Researcher: The binder covers a helix, the following loop and neighbouring strands on an AsnC family transcriptional regulator from a Paracoccaceae bacterium.

The target sequence is MSTCVFVQIRCKPGKTYAVAEEIALREIHSELYSTSGEWDLLLKLYIPKDRDIGHYINETLLDVPGIERSLTTLTFKAF

The starting binder, 85 residues long, is SLQTAAYAFNFLNNFKRYRNQMKAGLEDLRKDYPGMSAAERKAAVHAMIMRELGKRYDLDLEEFREFASRVVSKLLDKLLAEEAQ

Here is the predicted structure of the unmutated complex.
Amino acid sequence: MSTCVFVQIRCKPGKTYAVAEEIALREIHSELYSTSGEWDLLLKLYIPKDRDIGHYINETLLDVPGIERSLTTLTFKAF
Amino acid sequence: SLQTAAYAFNFLNNFKRYRNQMKAGLEDLRKDYPGMSAAERKAAVHAMIMRELGKRYDLDLEEFREFASRVVSKLLDKLLAEEAQ
């Protein structure tokens, strides 16, 4: 049982592919996209419901080298 | 380039498929050719996966080819380390 979460990621200049590569090697993502605008990546992932979402993201994602900022969007229910 | 990004992210969104193919290839070679070193098995599976990628992506696009080759190499290292545990 999992919670669907989206994370927008801003990468340091020139680091977007390196960040994407590491996310894939860690097998974090369900989906991963390069995006235009202020953010560089859009990450979709599923977090086990018995895990603290903030802790999970901090442990699995935020120490990836090259991440400058992130924004986590929770989802509650698909319509 | 935009084409490199499109290929790279398509490849990464199919990552589990290629990961499973790599794992199976390493295991098959270990069983069928017990005299092959881990480095030799890595090289053989790397070549096999790059051929499979060439069926779907244009490997003449050097930037994508270099990215994919690096990802495949690093994943094979990870899988070989898991084998040794």
């Amino acid at each position: 049982m999992s919670t669907c979460v989206f994370v927008q990621i801003r990468c340091k200049p020139g680091k977007t592919y390196a960040v994407a590569e590491e996310i894939a090697l860690r097998e974090i993502h369900s989906e991963l996209y390069s995006t235009s605008g202020e953010w560089d990546l859009l990450l979709k992932l599923y977090i086990p419901k018995d895990r603290d979402i903030g802790h999970y993201i901090n442990e699995t994602l935020l120490d990836v080298p090259g991440i400058e900022r992130s924004l986590t969007t929770l989802t509650f229910k698909a319509f | 380039s935009l084409q490199t990004a499109a290929y790279a992210f398509n490849f990464l969104n199919n990552f589990k498929r290629y990961r499973n193919q790599m794992k199976a290839g390493l295991e098959d070679l270990r069983k069928d050719y017990p005299g092959m070193s881990a480095a030799e098995r890595k090289a053989a599976v790397h070549a096999m996966i790059m051929r499979e990628l060439g069926k779907r992506y244009d490997l003449d696009l050097e930037e994508f080819r270099e990215f994919a080759s690096r990802v495949v190499s690093k994943l094979l290292d990870k899988l070989l380390a898991e084998e040794a545990q």

How do they meet?

Modeller: Structures and binding outcomes here are all computed, not measured. The binder's first helix lays F9 across target A20, L32, Y33, S34 and L41, with L12 against A20 and F15 against A24, L25, E27 and H29. From its third helix, F67 meets target Y17, while R70 and K74 form salt bridges with target E21.

Researcher: What consequence does A5R+K16R have for predicted binding?

Modeller: It becomes stronger. R5 keeps alanine's backbone hydrogen bond to target Y17 and also reaches S34, packing and hydrogen bonding there. K16 has no steady contact, whereas R16 forms a salt bridge with target E27 and hydrogen bonds to the backbone of E27 and H29. Either arginine could be responsible, and both enter the working design.

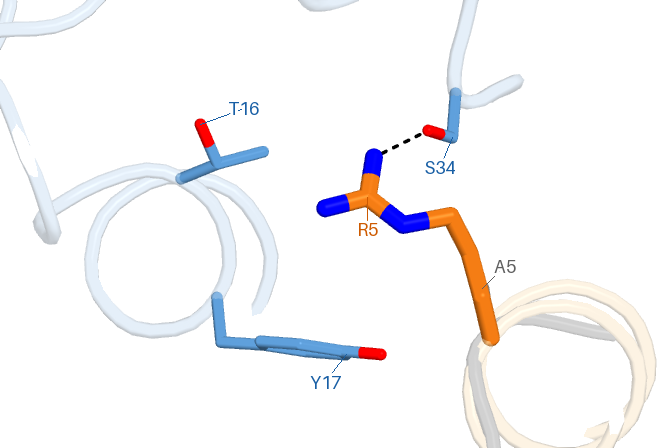
A5R near target T16, Y17 and S34, with the old side chain gray, the new one orange and target residues blue. Throughout, dashed lines are the polar contacts of just the one model drawn; some don't hold up in repeat predictions, and the text doesn't count them.

Researcher: Is F15H+R16Q expected to increase affinity?

Modeller: No, a large decrease is expected, and the binder has no reliable placement. The pair removes a hydrophobic ring from target A24 and L25 and a positive charge from E27. Either loss could matter, so the working design keeps both residues.

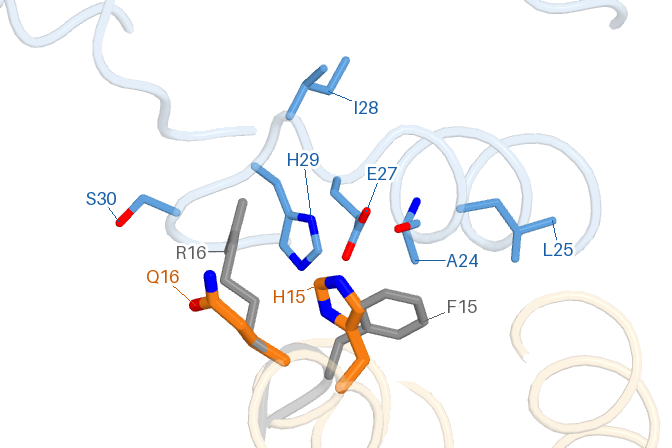
F15H and R16Q beside target A24, L25, E27 and H29.

Researcher: Would A8V leave the binder binding any differently in the predictions?

Modeller: Yes, more strongly. Valine in the first helix rests against target Y17 as alanine does, and binder F67 gains packing on E21. The extra methyl groups probably cover the tyrosine ring more fully. V8 joins the working design.

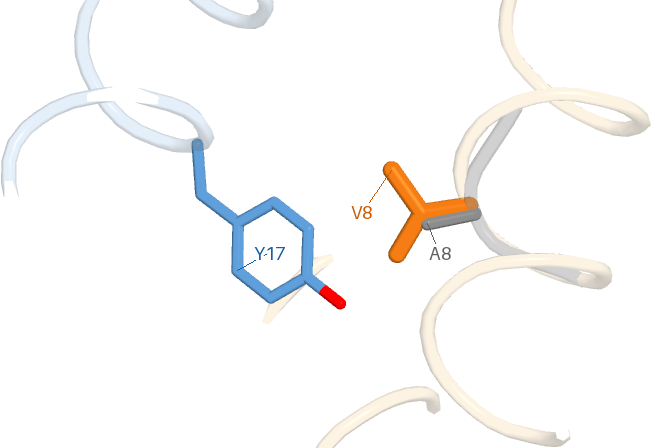
A8V beside target Y17.

Researcher: Does N13Y+K78W impair predicted binding?

Modeller: Yes, severely, and the pair is dropped. N13 hydrogen bonds to the backbone of target L32, while K78, in the third helix, bonds to the L25 backbone and pairs with E27. Bulky rings may not fit these polar roles, but no dependable complex emerges to show which is at fault.

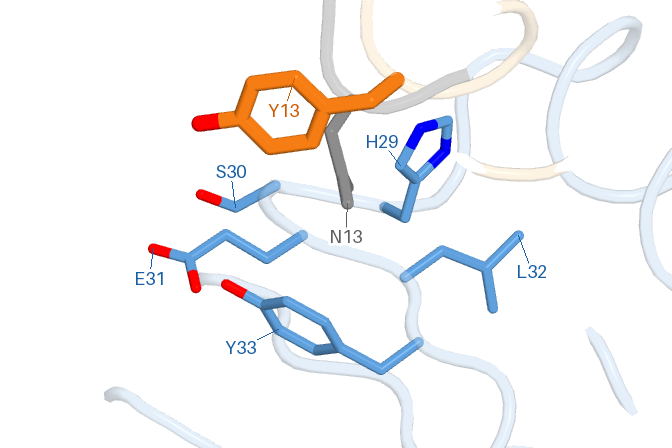
N13Y near target H29, S30, E31, L32 and Y33.

Researcher: What does F9V+F15K do to modelled binding?

Modeller: It becomes far weaker, with the binder's position left uncertain. Valine is probably too short to span the patch F9 covers between the target's helix and strands, and lysine brings charge to nonpolar A24 and L25. Their separate costs are unknown, and both phenylalanines stay.

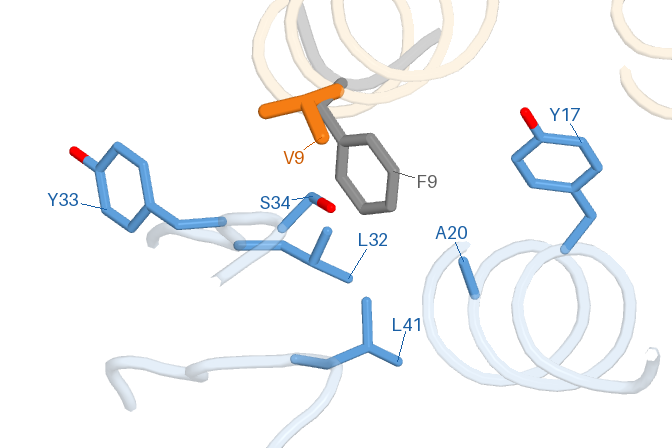
F9V among target Y17, A20, L32, Y33, S34 and L41.

Researcher: Is affinity expected to rise with F15H+R70N?

Modeller: No, it is expected to fall sharply. H15 hydrogen bonds to the backbone of target A24 but loses phenylalanine's packing, and N70 replaces the salt bridge to E21 with a neutral hydrogen bond. New packing by binder N13 and L75 evidently fails to compensate. Both trials containing F15H fare badly, though each includes another change. The working design stands.

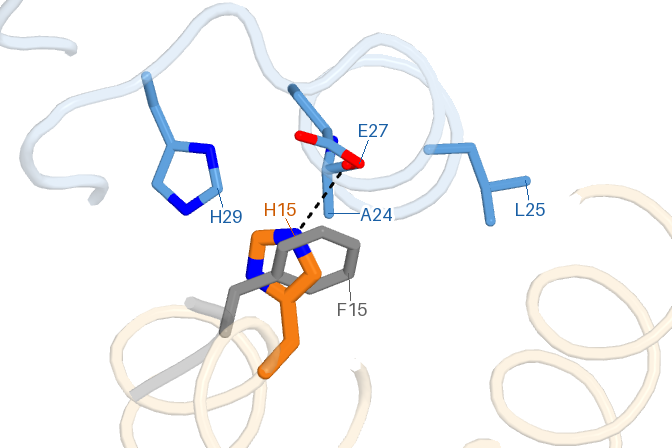
F15H beside target A24, L25, E27 and H29.

Researcher: Would R16H+R19K make the modelled binder hold on any differently?

Modeller: No, essentially no differently. H16 loses arginine's hydrogen bond to the backbone of target H29, while K19, further along the first helix, preserves the packing and salt bridge with E27. Lysine seems an adequate stand-in there, and R16 appears dispensable in this setting. With no gain, both arginines remain.

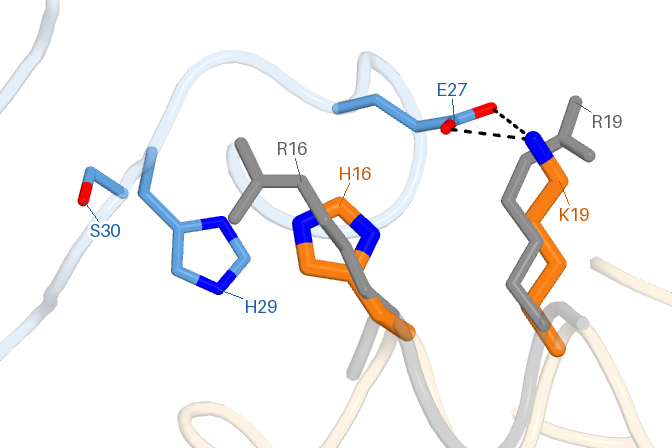
R16H and R19K near target E27, H29 and S30.

Researcher: Is L12T predicted to impair binding?

Modeller: Yes, greatly. Threonine keeps the backbone hydrogen bond to target H29 and packs there, but leaves A20. Binder F9 also loses Y17, although E63 and R70 pick up packing on the target helix. This lone change suggests that the middle of the first helix needs leucine's nonpolar reach, so L12 stays.

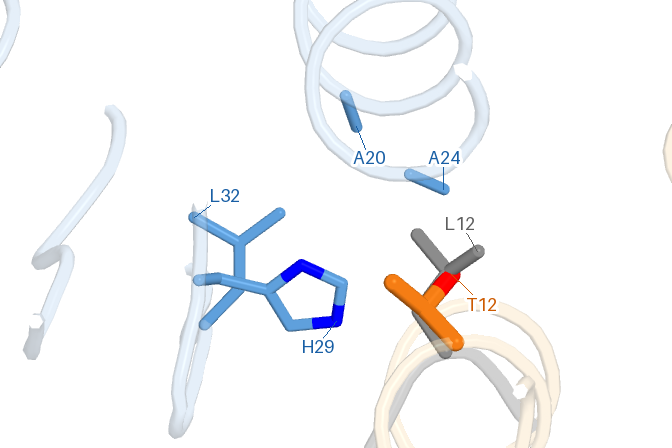
L12T among target A20, A24, H29 and L32.

Researcher: What is the predicted consequence of F15Y?

Modeller: Binding is about unchanged. Tyrosine still lies against target A24, E27 and H29, giving up L25 and adding a hydrogen bond to the A24 backbone. Keeping a large aromatic ring seems sufficient. The working design retains phenylalanine.

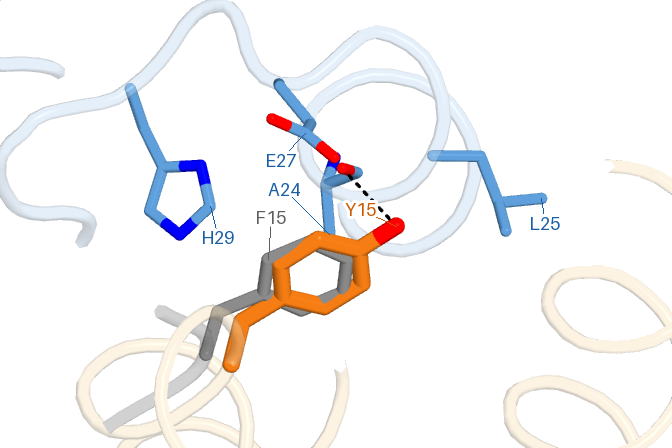
F15Y beside target A24, L25, E27 and H29.

Researcher: Is A38P expected to raise affinity?

Modeller: No real change is expected. Neither residue makes steady contact with the target from this spot in the second helix. Proline often disrupts helices, but here it is near the helix's start, where it is more easily accommodated. It is not adopted.

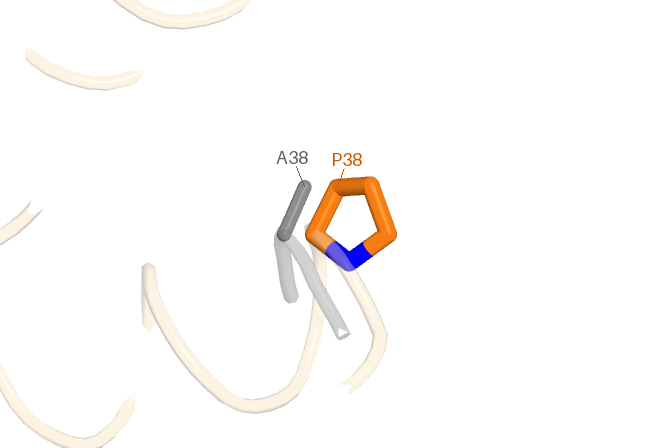
A38P, with no target residue close enough to be drawn.

Researcher: Would predicted binding be any different with M36L?

Modeller: Essentially no different. This swaps one hydrophobic side chain for another in a binder loop, and neither engages the target consistently. M36 remains.

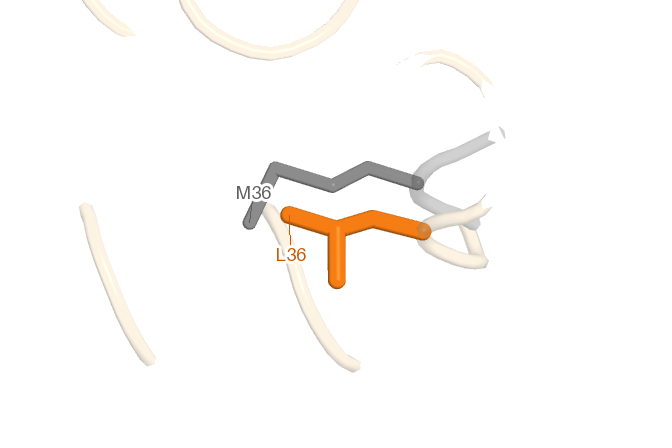
M36L, with no target residue near enough to appear.

Researcher: Does F67Y+R70F harm modelled binding?

Modeller: Yes, heavily. Y67 stays on target Y17 and hydrogen bonds to its backbone, but leaves E21. F70 packs on E21 with no charge to offer it. Elsewhere, binder F15 loses E27 and L75 gains L25. Losing the salt bridge is a plausible cause, shared with the R70N trial, though neither isolates it. The pair is set aside.

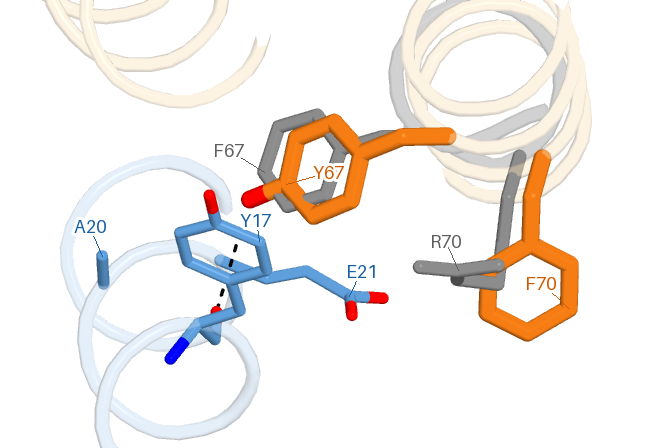
F67Y and R70F beside target Y17, A20 and E21.

Researcher: What effect does F15Y+L75A have on predicted binding?

Modeller: It becomes stronger, and both changes enter the working design. Y15 covers target A24, L25 and E27 but not H29, while binder L12 gains packing on A24 and R16 on E27. Position 75, in the third helix, only grazes L25 before and after. Since F15Y alone is neutral, the gain points to L75A, at least alongside tyrosine. Perhaps the smaller residue lets its neighbours settle, but its own contacts offer no explanation.

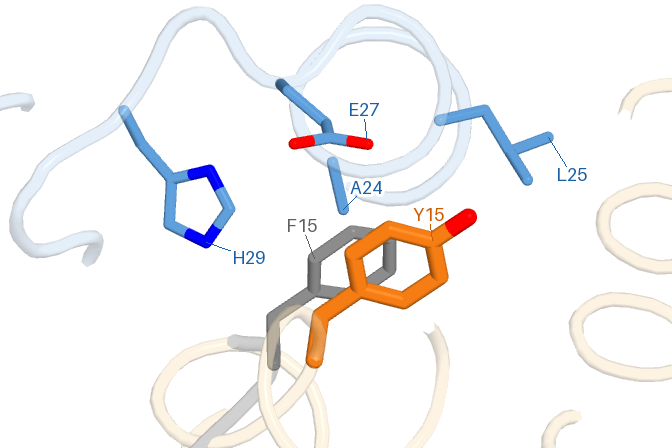
F15Y with target A24, L25, E27 and H29 around it.

Researcher: Is F67H expected to increase affinity?

Modeller: No, a decrease is expected. Phenylalanine packs against target Y17 and E21, whereas histidine merely brushes E21. Binder N13 gains packing on L32, but the smaller, more polar ring apparently covers the target helix too poorly. F67 stays.

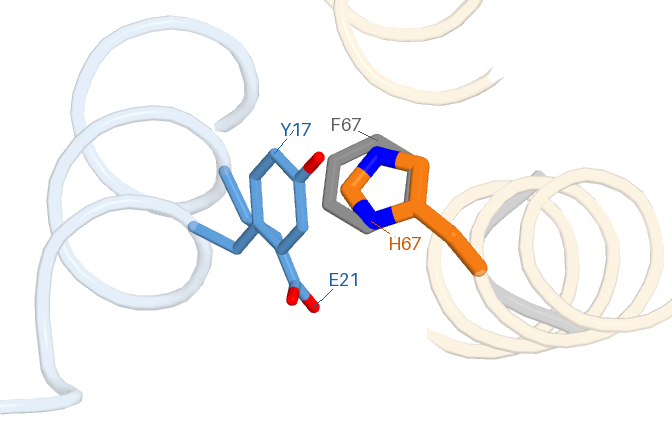
F67H beside target Y17 and E21.

Researcher: Would R5H+R16A alter how tightly the binder is predicted to bind?

Modeller: Yes, it is predicted to bind far more weakly. H5 packs and hydrogen bonds with target Y17 and S34, where R5 now only packs on S34. A16, however, loses all of arginine's contacts with E27 and H29, while binder L12 slips off A24 and Y15 off E27. That suggests a loosened hold around the loop, but histidine at 16 is tolerated in an earlier trial, so R16A cannot simply be blamed. Neither change is kept.

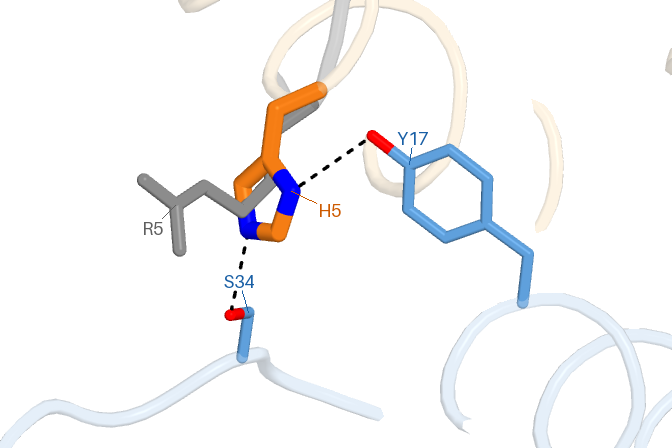
R5H near target Y17 and S34.

Researcher: Does N13D+F67L impair binding in the predictions?

Modeller: Yes, binding is weakened. D13 keeps the hydrogen bond to the backbone of target L32 and adds a backbone bond to H29, and L67 still touches Y17 and E21. Binder L12 gains packing on E21, but K74 loses its salt bridge there. That loss, leucine's smaller surface or added negative charge near an acidic target could each contribute. The working design stands.

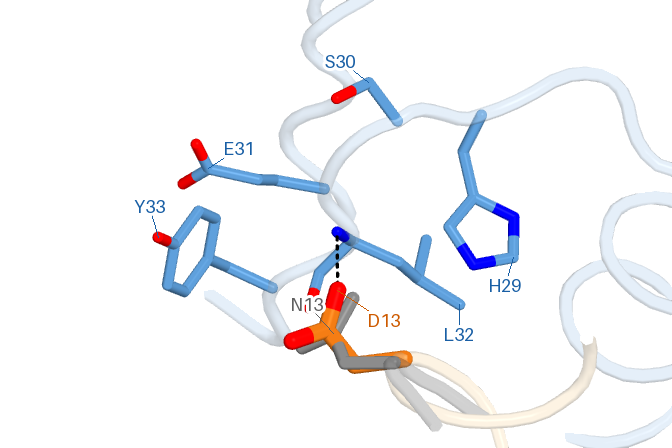
N13D near target H29, S30, E31, L32 and Y33.

Researcher: Which design comes out best overall?

Modeller: The one carrying A5R+A8V+F15Y+K16R+L75A, which has a confidently modelled interface and is predicted to bind far better than the start.

Its sequence is SLQTRAYVFNFLNNYRRYRNQMKAGLEDLRKDYPGMSAAERKAAVHAMIMRELGKRYDLDLEEFREFASRVVSKALDKLLAEEAQ

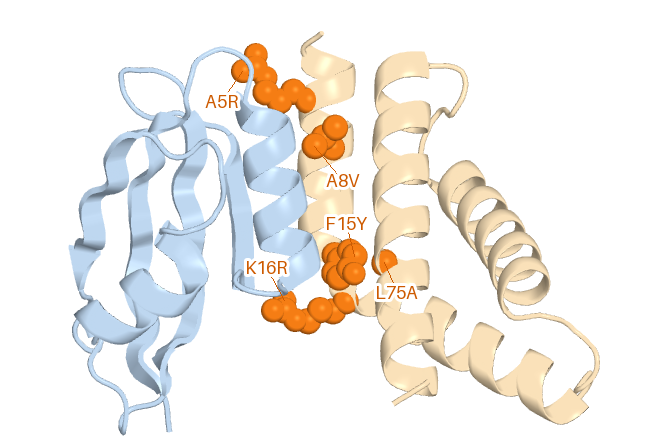
The whole final complex, with the target pale blue, the binder pale orange and side chains that differ from the start as orange spheres.

Researcher: What does this target want from a binder?

Modeller: The predictions favor a hydrophobic centre with positive charge around it. On the binder, that means V8 against target Y17, F9 spanning helix and strands, L12 over A20 and A24, phenylalanine or tyrosine at 15 over A24 and L25, and F67 on Y17 and E21. Single changes support positions 8, 12 and 67 most directly.

Around these, the best design has R70 and K74 pairing with target E21, and R16 and R19 with E27, although histidine at 16 with lysine at 19 is tolerated. R5 rests on target S34, N13 and K78 hydrogen bond to the target backbone, and a small residue at 75 is favored alongside Y15.

The predictions argue against small or polar replacements in the centre and, less directly, against removing the charge at 70 or putting bulky rings at 13 and 78 together. Extra hydrogen bonds do not reliably make up for lost packing or salt bridges, and the changes away from the interface bring no predicted gain.